Mutating a minibinder against a pentapeptide repeat protein

The target was a pentapeptide repeat-containing protein from Reyranella sp.

Target sequence: MYDFGARECSFRGVRFHGSTFTKAISKRVIVTRARFEACNFAFTDFSGVSLESCEFRTCRFLDTALFDVNLTDAVLRDCSLEKAEWERANLTRADLRGSTISGLNLAVLSGYAGLMIGESQQTELLERLGVSVNPD

Starting binder, a 73-residue minibinder: GPIFYSERTDDYAELTVRDKDGDVLIILQFDAKTQELAIPPIGDRDALSKNSELIAEGMKKFSDEVDELQANN

The predicted pose of the binder on its target:
Amino acid sequence: MYDFGARECSFRGVRFHGSTFTKAISKRVIVTRARFEACNFAFTDFSGVSLESCEFRTCRFLDTALFDVNLTDAVLRDCSLEKAEWERANLTRADLRGSTISGLNLAVLSGYAGLMIGESQQTELLERLGVSVNPD
Amino acid sequence: GPIFYSERTDDYAELTVRDKDGDVLIILQFDAKTQELAIPPIGDRDALSKNSELIAEGMKKFSDEVDELQANN
């Protein structure tokens, strides 16, 4: 279940405010579970934003800045993440199955324990780390 | 007030989404000079979840306004 959603929206080129999807209540921060479907975030800047437990399905993140982003427990299924910038992003327990993740370097992440990928994504991730993947 | 209340200048767009009781659920804000978009959720989690389709409609209306502002800059 999600708290609210958006479908077929374009936010191309915008910079998201760091408090987006969070609400402070009496010194507590409550994370909002947003779901985006078929949205365009190309050339956006999500740096430092918490996207914890948010869902993105069939979204475009071409050249998106994701520096220091919190994607813990987030779902990014069937998304295009080409040329996204991932330094210090947290992908702990995130689900990236079906997404194009070219250029994702696990070594620059702040966390990736429990990250879910599909078998078709294995080679790209390993080769980015300098591991050569060869047929048996 | 109305469920969807929009304010717009040449450089700024804001859309407020209220539930049918008039309570603010979410405010969508975009400043074209800085390209900054903010989505501060105002309603509590139950209010947001109960009105998720209404908020999705507001998000679409707002993204159209952002597109228009960006096309003019």
């Amino acid at each position: 279940m999600y708290d609210f959603g958006a479908r077929e929206c374009s936010f191309r080129g915008v910079r998201f405010h760091g408090s987006t999807f969070t609400k402070a209540i009496s010194k507590r921060v409550i994370v909002t579970r947003a779901r985006f479907e078929a949205c365009n975030f190309a050339f956006t800047d999500f740096s430092g934003v918490s996207l914890e437990s948010c869902e993105f399905r069939t979204c475009r993140f071409l050249d998106t800045a994701l520096f220091d982003v919190n994607l813990t427990d987030a779902v990014l299924r069937d998304c295009s993440l080409e040329k996204a910038e991932w330094e210090r992003a947290n992908l702990t327990r995130a689900d990236l199955r079906g997404s194009t993740i070219s250029g994702l370097n696990l070594a620059v992440l702040s966390g990736y324990a429990g990250l879910m990928i599909g078998e078709s994504q294995q080679t790209e991730l390993l080769e980015r780390l300098g591991v050569s993947v060869n047929p048996d | 007030g109305p469920i969807f209340y929009s304010e717009r200048t040449d450089d700024y767009a804001e859309l407020t989404v209220r539930d049918k009781d008039g309570d603010v659920l979410i405010i969508l804000q975009f400043d074209a000079k800085t390209q900054e978009l903010a989505i501060p959720p105002i309603g509590d989690r139950d209010a947001l979840s109960k009105n998720s389709e209404l908020i999705a409609e507001g998000m679409k209306k707002f993204s159209d306004e952002v597109d228009e502002l960006q096309a003019n800059n």

Every structure and every effect on binding described here came from computation, and none from experiment.

Round 1 changed the starting binder, the first template, by L37R and S52Y, and what followed was a severe predicted impairment. The complex could no longer be modelled reliably. L37, on the binder's fourth strand, had rested against the target's F11, V14 and F16, an oily patch that probably suits a charged arginine poorly. S52, on the binder's helix, had only grazed the target's Y2 to G5, and tyrosine is much bulkier. Either mutation could have been responsible.

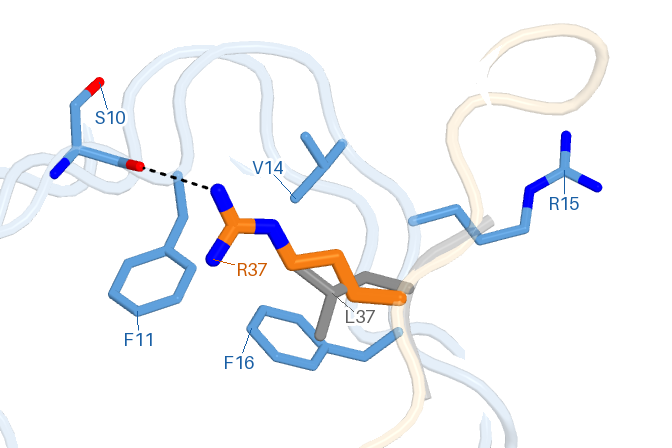
L37R beside the target's F11, V14 and F16, with the old side chain in gray, the new one in orange and target residues in blue. The close-ups each come from a single predicted structure, whose polar contacts are dashed; a bond that most other predictions lack is treated as absent in the text.

When S52Y and S63K were introduced into the template in round 2, predicted binding was greatly weakened. Again no trustworthy arrangement emerged. The helix residue S63 had sat against the target's C9 and F11, where a long, charged lysine may not fit. S52Y was common to both rounds, but was never tested alone.

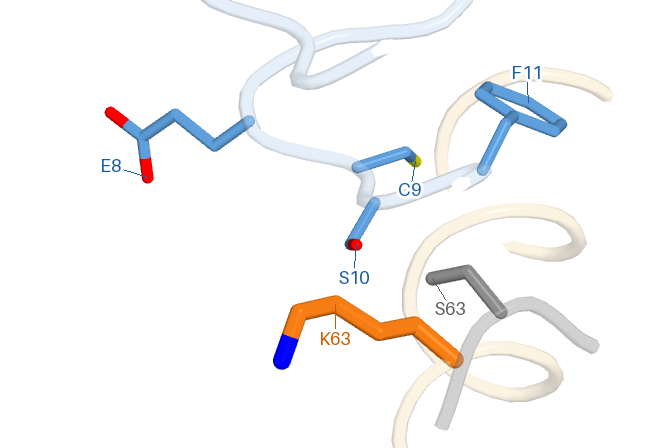
S63K with the target's C9, S10 and F11.

Round 3's variant, Q35R with I42V, was predicted to bind more tightly than the template. On the fourth strand, R35 kept glutamine's backbone hydrogen bond with the target's R15 and added a bond to the backbone of G13, despite bringing two positive charges together. In the following loop, V42 lost isoleucine's backbone bond to the target's K23. The binder's I39 traded contact with the target's F21 for F4, and its E36 lost a salt bridge to R15. The extra hydrogen bond may have helped, though neither mutation was isolated. This variant became the template.

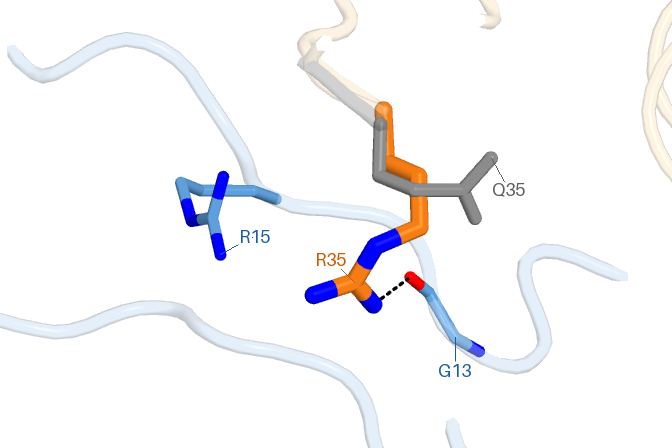
Q35R with the target's G13 and R15.

In round 4's simulations, the L48H and I55N variant was predicted to bind far less favorably than the template. It had no dependable binding geometry. On the helix, L48 had leaned on the target's D3 and I55 on its F4. Making both more polar plausibly spoiled the helix's hydrophobic face, particularly against the phenylalanine ring.

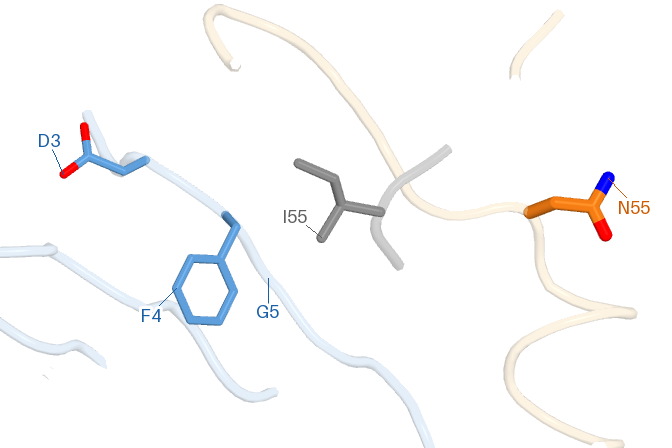
I55N laid onto the earlier design's pose, with the target's D3, F4 and G5.

In silico, the affinity of round 5's L37I and G43S variant was on par with the template. Isoleucine kept leucine's contacts with the target's F11, V14 and F16 and its backbone bonds with R15 and H17, suggesting that this patch accepts either aliphatic shape. In the loop, G43 had only brushed the target's K23, and serine made no lasting contact. The template stayed as it was.

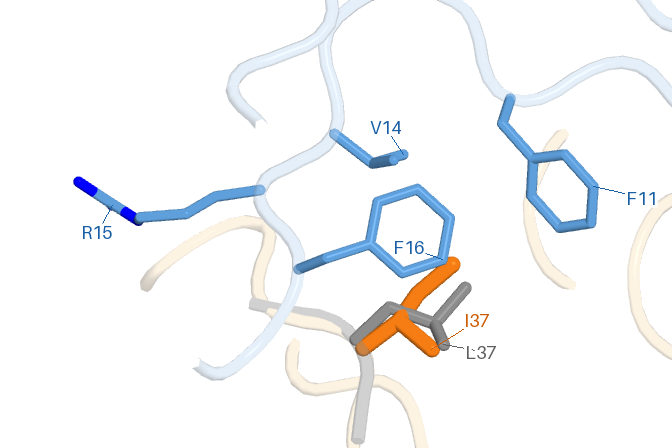
L37I with the target's F11, V14 and F16.

Round 6 tried R45K, for predicted affinity parity. Like arginine, lysine at this helix position formed a salt bridge with the target's D3 and a hydrogen bond to the backbone of V31, and it also touched I30. One long, positive side chain apparently stood in for the other, and the mutation was not kept.

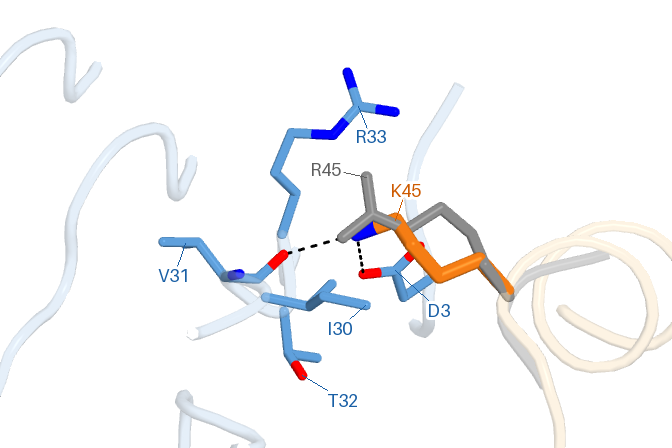
R45K with the target's D3, I30 and V31.

Round 7 changed the binder by S49R, and the predicted result was enhanced binding. Serine, on the helix, had hardly reached the target's Y2 and D3. Arginine lay against M1 and D3 and formed a salt bridge with the aspartate. Its length and charge probably both suited this acidic spot, and as the only mutation it could take the credit. S49R joined the template.

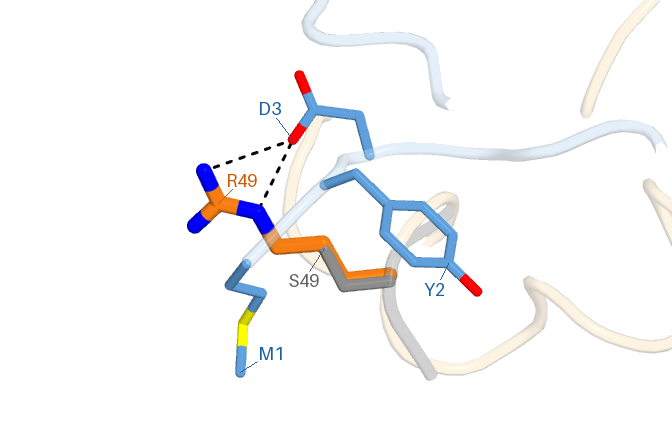
S49R with the target's M1, Y2 and D3.

With E7K introduced in round 8, predicted binding was essentially unchanged. Neither side chain at this position on the binder's first strand made lasting contact with the target, which likely explains why reversing the charge mattered so little. It was not carried forward.

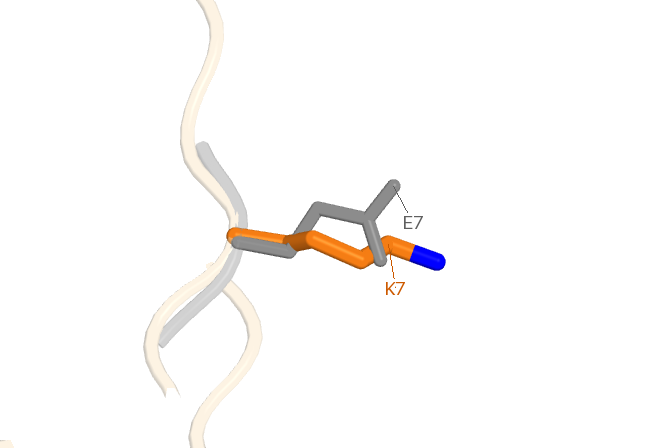
E7K, with no target residue close enough to be drawn.

The R45L and R49V variant of round 9 was expected to bind less tightly than the template. Leucine touched the target's D3 and I25 but could not bond to the V31 backbone as arginine had, while valine retained only the contact with M1. Both salt bridges to D3 were gone, a likely cost that a new backbone bond between the binder's T34 and the target's R15 did not offset. The pair was dropped.

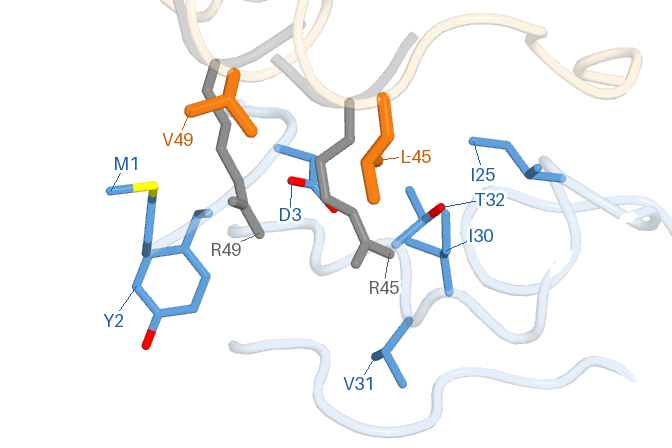
R45L and R49V with the target's M1, D3, I25 and V31.

Simulated in round 10, the T34K and P40K variant was predicted to bind more favorably than the template. Neither position, one in a loop and one on the fourth strand, held on to the target before or after. Nearby, however, the binder's I39 gained backbone hydrogen bonds with the target's T20 and F21, and its P41 settled against F21, while M59 lost touch with F11. Proline constrains a backbone and lacks an amide hydrogen, so removing it may have let the strand pair better, although T34K could also have contributed. Both mutations entered the template.

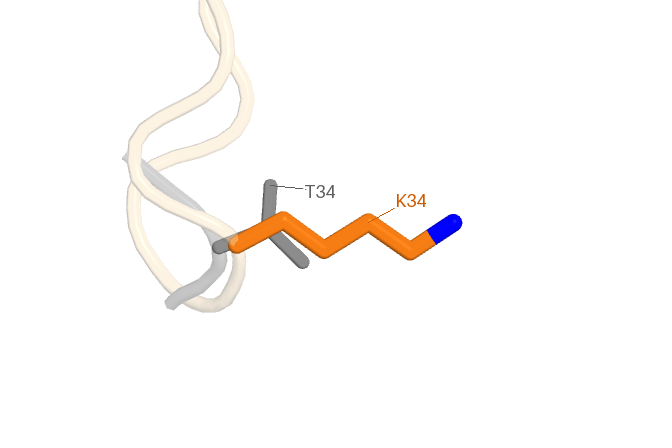
T34K, with no target residue close enough to be drawn.

In round 11, the computed affinity of the R45N and S63L variant fell far below the template's. Asparagine still touched the target's D3, but without the salt bridge or the bond to V31. Leucine met the target's C9 and F11 as serine had, yet the binder's L37 lost F11, M59 regained it, and I39 lost both backbone bonds. The larger residue at 63 may have displaced the strand, though the two effects could not be separated. The template was retained.

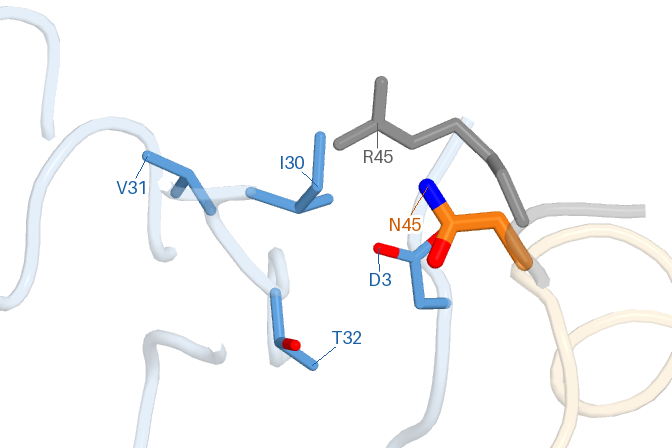
R45N with the target's D3, I30 and V31.

Round 12 brought I39H and M59L, and with them a large predicted affinity loss. Histidine on the fourth strand exchanged the target's F4 for F16 and lost the backbone bond to T20. Leucine on the helix touched the target's F4 and A6, where methionine had reached A6 and F36. The binder's E53 also lost its salt bridge to the target's R7. A polar ring and a shorter, branched chain may both fit this aromatic surface poorly, and neither was kept.

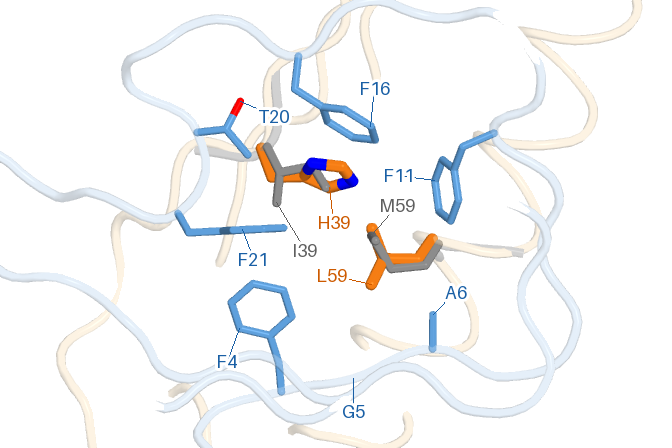
I39H and M59L with the target's F4, A6, F16, T20 and F21.

The binder was changed by L48F and S63G in round 13, and predicted binding was badly impaired. Phenylalanine added the target's T32 to leucine's contact with D3, but the neighboring binder residue R49 lost its backbone bond and close fit with D3, perhaps through crowding. Glycine largely gave up serine's contacts with the target's C9 and F11, and it also tends to destabilize helices. The binder's I39 lost its bond to T20 as well, and the variant was discarded.

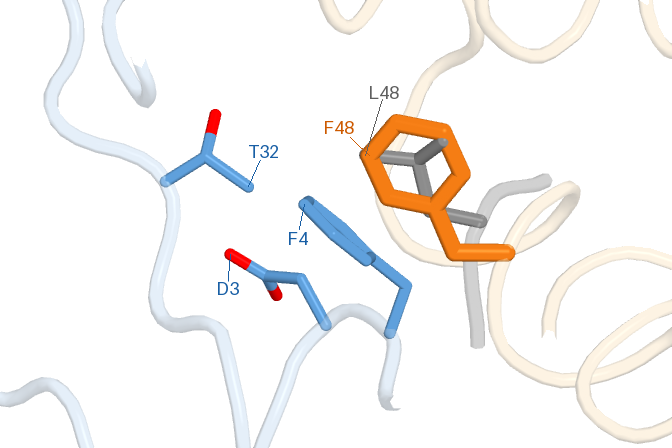
L48F with the target's D3, F4 and T32.

When P41H and M59V went into the template in round 14, modelled binding was sharply weakened. Proline, on the fourth strand, had nestled against the target's F21, T22 and T32. Histidine instead touched F4, K23 and T32 and made hydrogen bonds with T20 and K23, while valine swapped methionine's contact with the target's F36 for F11. The binder's I39 lost both backbone bonds and its I26 lost F4, so the new bonds may have come at the expense of the existing fit. The template stood.

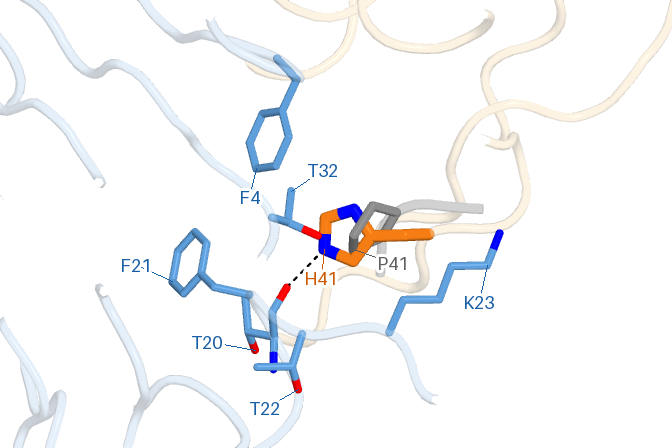
P41H with the target's F4, T20, F21, K23 and T32.

Taken alone, I26L in round 15 was predicted to bind about as tightly as the template. Leucine on the third strand covered the target's F4 as isoleucine had, so either hydrophobic shape seemed adequate. The binder's I39 lost its bond to the target's T20 at no evident cost. The mutation was not adopted.

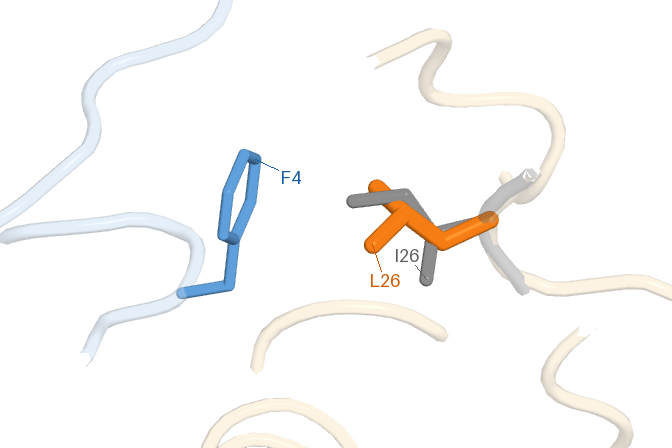
I26L with the target's F4.

In round 16's simulations, the E36N and E53R variant was expected to bind about as favorably as the template. Asparagine on the fourth strand gave up glutamate's contact with the target's H17 and only skimmed R15. Arginine on the helix lost the salt bridge to the target's R7. Both interactions therefore looked dispensable, and the template did not change.

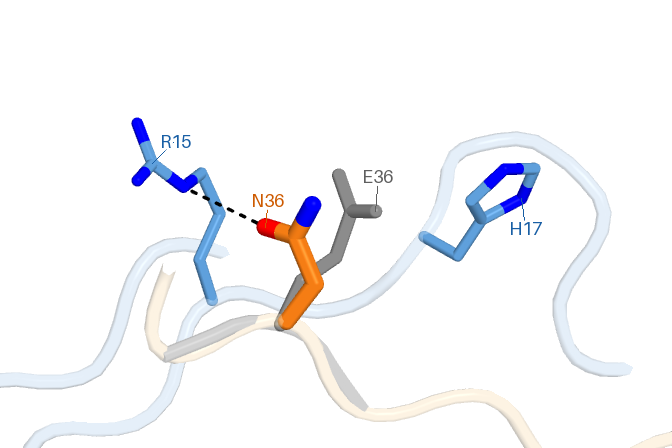
E36N with the target's R15 and H17.

Round 17's R8L and F62L variant matched the template in computed affinity. These positions, on the first strand and the helix, made no persistent target contact with either side chain, consistent with the lack of effect. Neither mutation was kept.

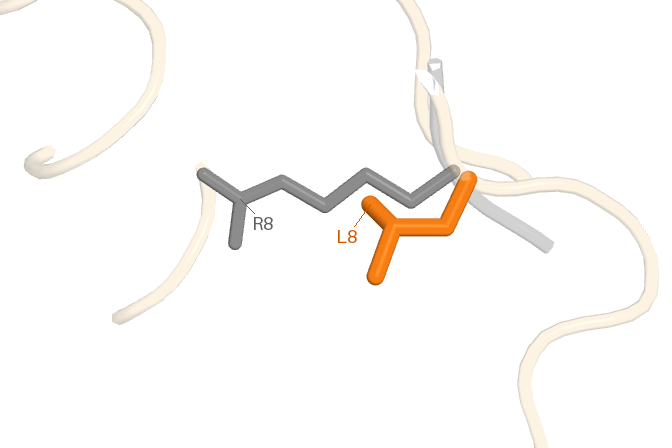
R8L, with no target residue close enough to be drawn.

Round 18 paired R45A with A56E, giving predicted parity. Alanine lost arginine's salt bridge to the target's D3 and its bond to V31. Further along the helix, glutamate rested against the target's G5 and R7, which A56 had scarcely reached, while the binder's E53 lost its bridge to R7 and I39 its bond to T20. Either E56 compensated, or R45 was dispensable while R49 still engaged D3. In both cases, the lost charge at 45 seems an incomplete explanation for round 11. The template remained.

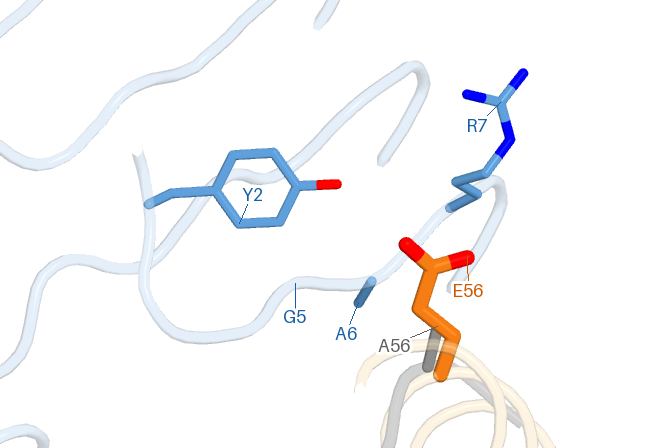
A56E with the target's G5, A6 and R7.

In round 19 the binder was changed by I39V and R49T, with no net effect on predicted binding. Valine preserved isoleucine's contacts with the target's F4, T20 and F21, including both backbone bonds. Threonine kept the backbone bond with the target's D3 but lost the salt bridge. The contacts do not fully explain why R49, helpful earlier, could be spared here, although R45 was still available to pair with D3. The pair was not adopted.

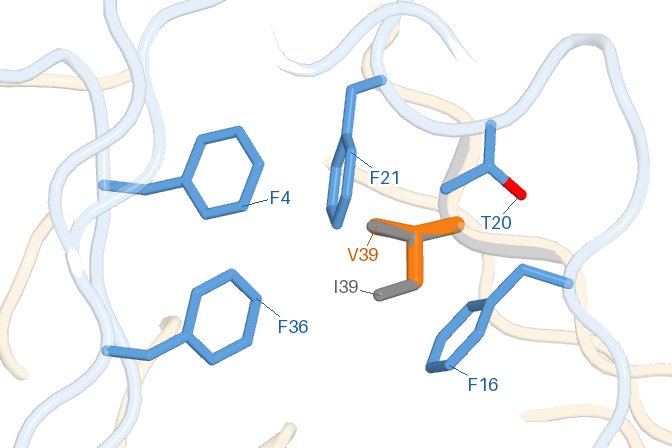
I39V with the target's F4, T20 and F21.

The best design overall was the template from round 10, carrying T34K, Q35R, P40K, I42V and S49R. It was predicted to bind far better than the starting binder, with a confidently modelled interface.

Final binder: GPIFYSERTDDYAELTVRDKDGDVLIILQFDAKKRELAIKPVGDRDALRKNSELIAEGMKKFSDEVDELQANN

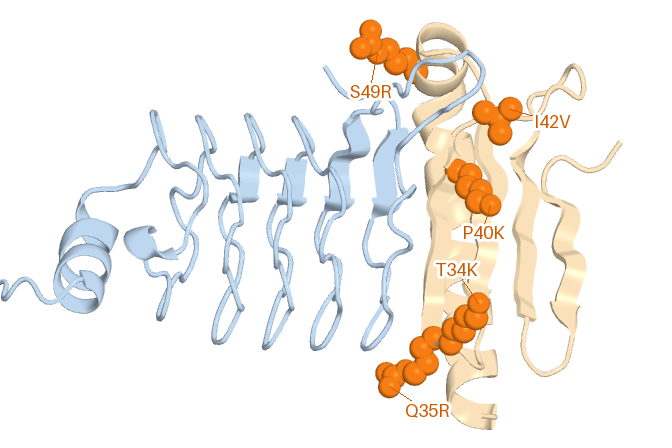
The final complex, with the target in pale blue, the binder in pale orange and side chains that differ from the start as orange spheres.

For this target, the predictions favor a binder strand that pairs its backbone with the target's R15, H17, T20 and F21, ideally with the R35, K34, K40 and V42 found in the improved designs. They favor aliphatic side chains over the target's hydrophobic surface: leucine or isoleucine at binder position 37 against F11, V14 and F16, isoleucine or valine at 39 against F4 and F21, and isoleucine or leucine at 26 against F4. They also favor positive charge near the target's D3, from binder position 45 or 49. Designs that kept just one of those charges could hold level in predicted affinity, while the variant lacking both declined.

The predictions argue for keeping the binder's P41, L48, I55, M59 and S63, and for avoiding tyrosine at 52, arginine at 37 and histidine at 39. Every variant that departed from this fared far worse, although each carried two mutations, so individual blame remains uncertain. Binder positions 7, 8, 36, 53 and 62 appeared to allow much more freedom.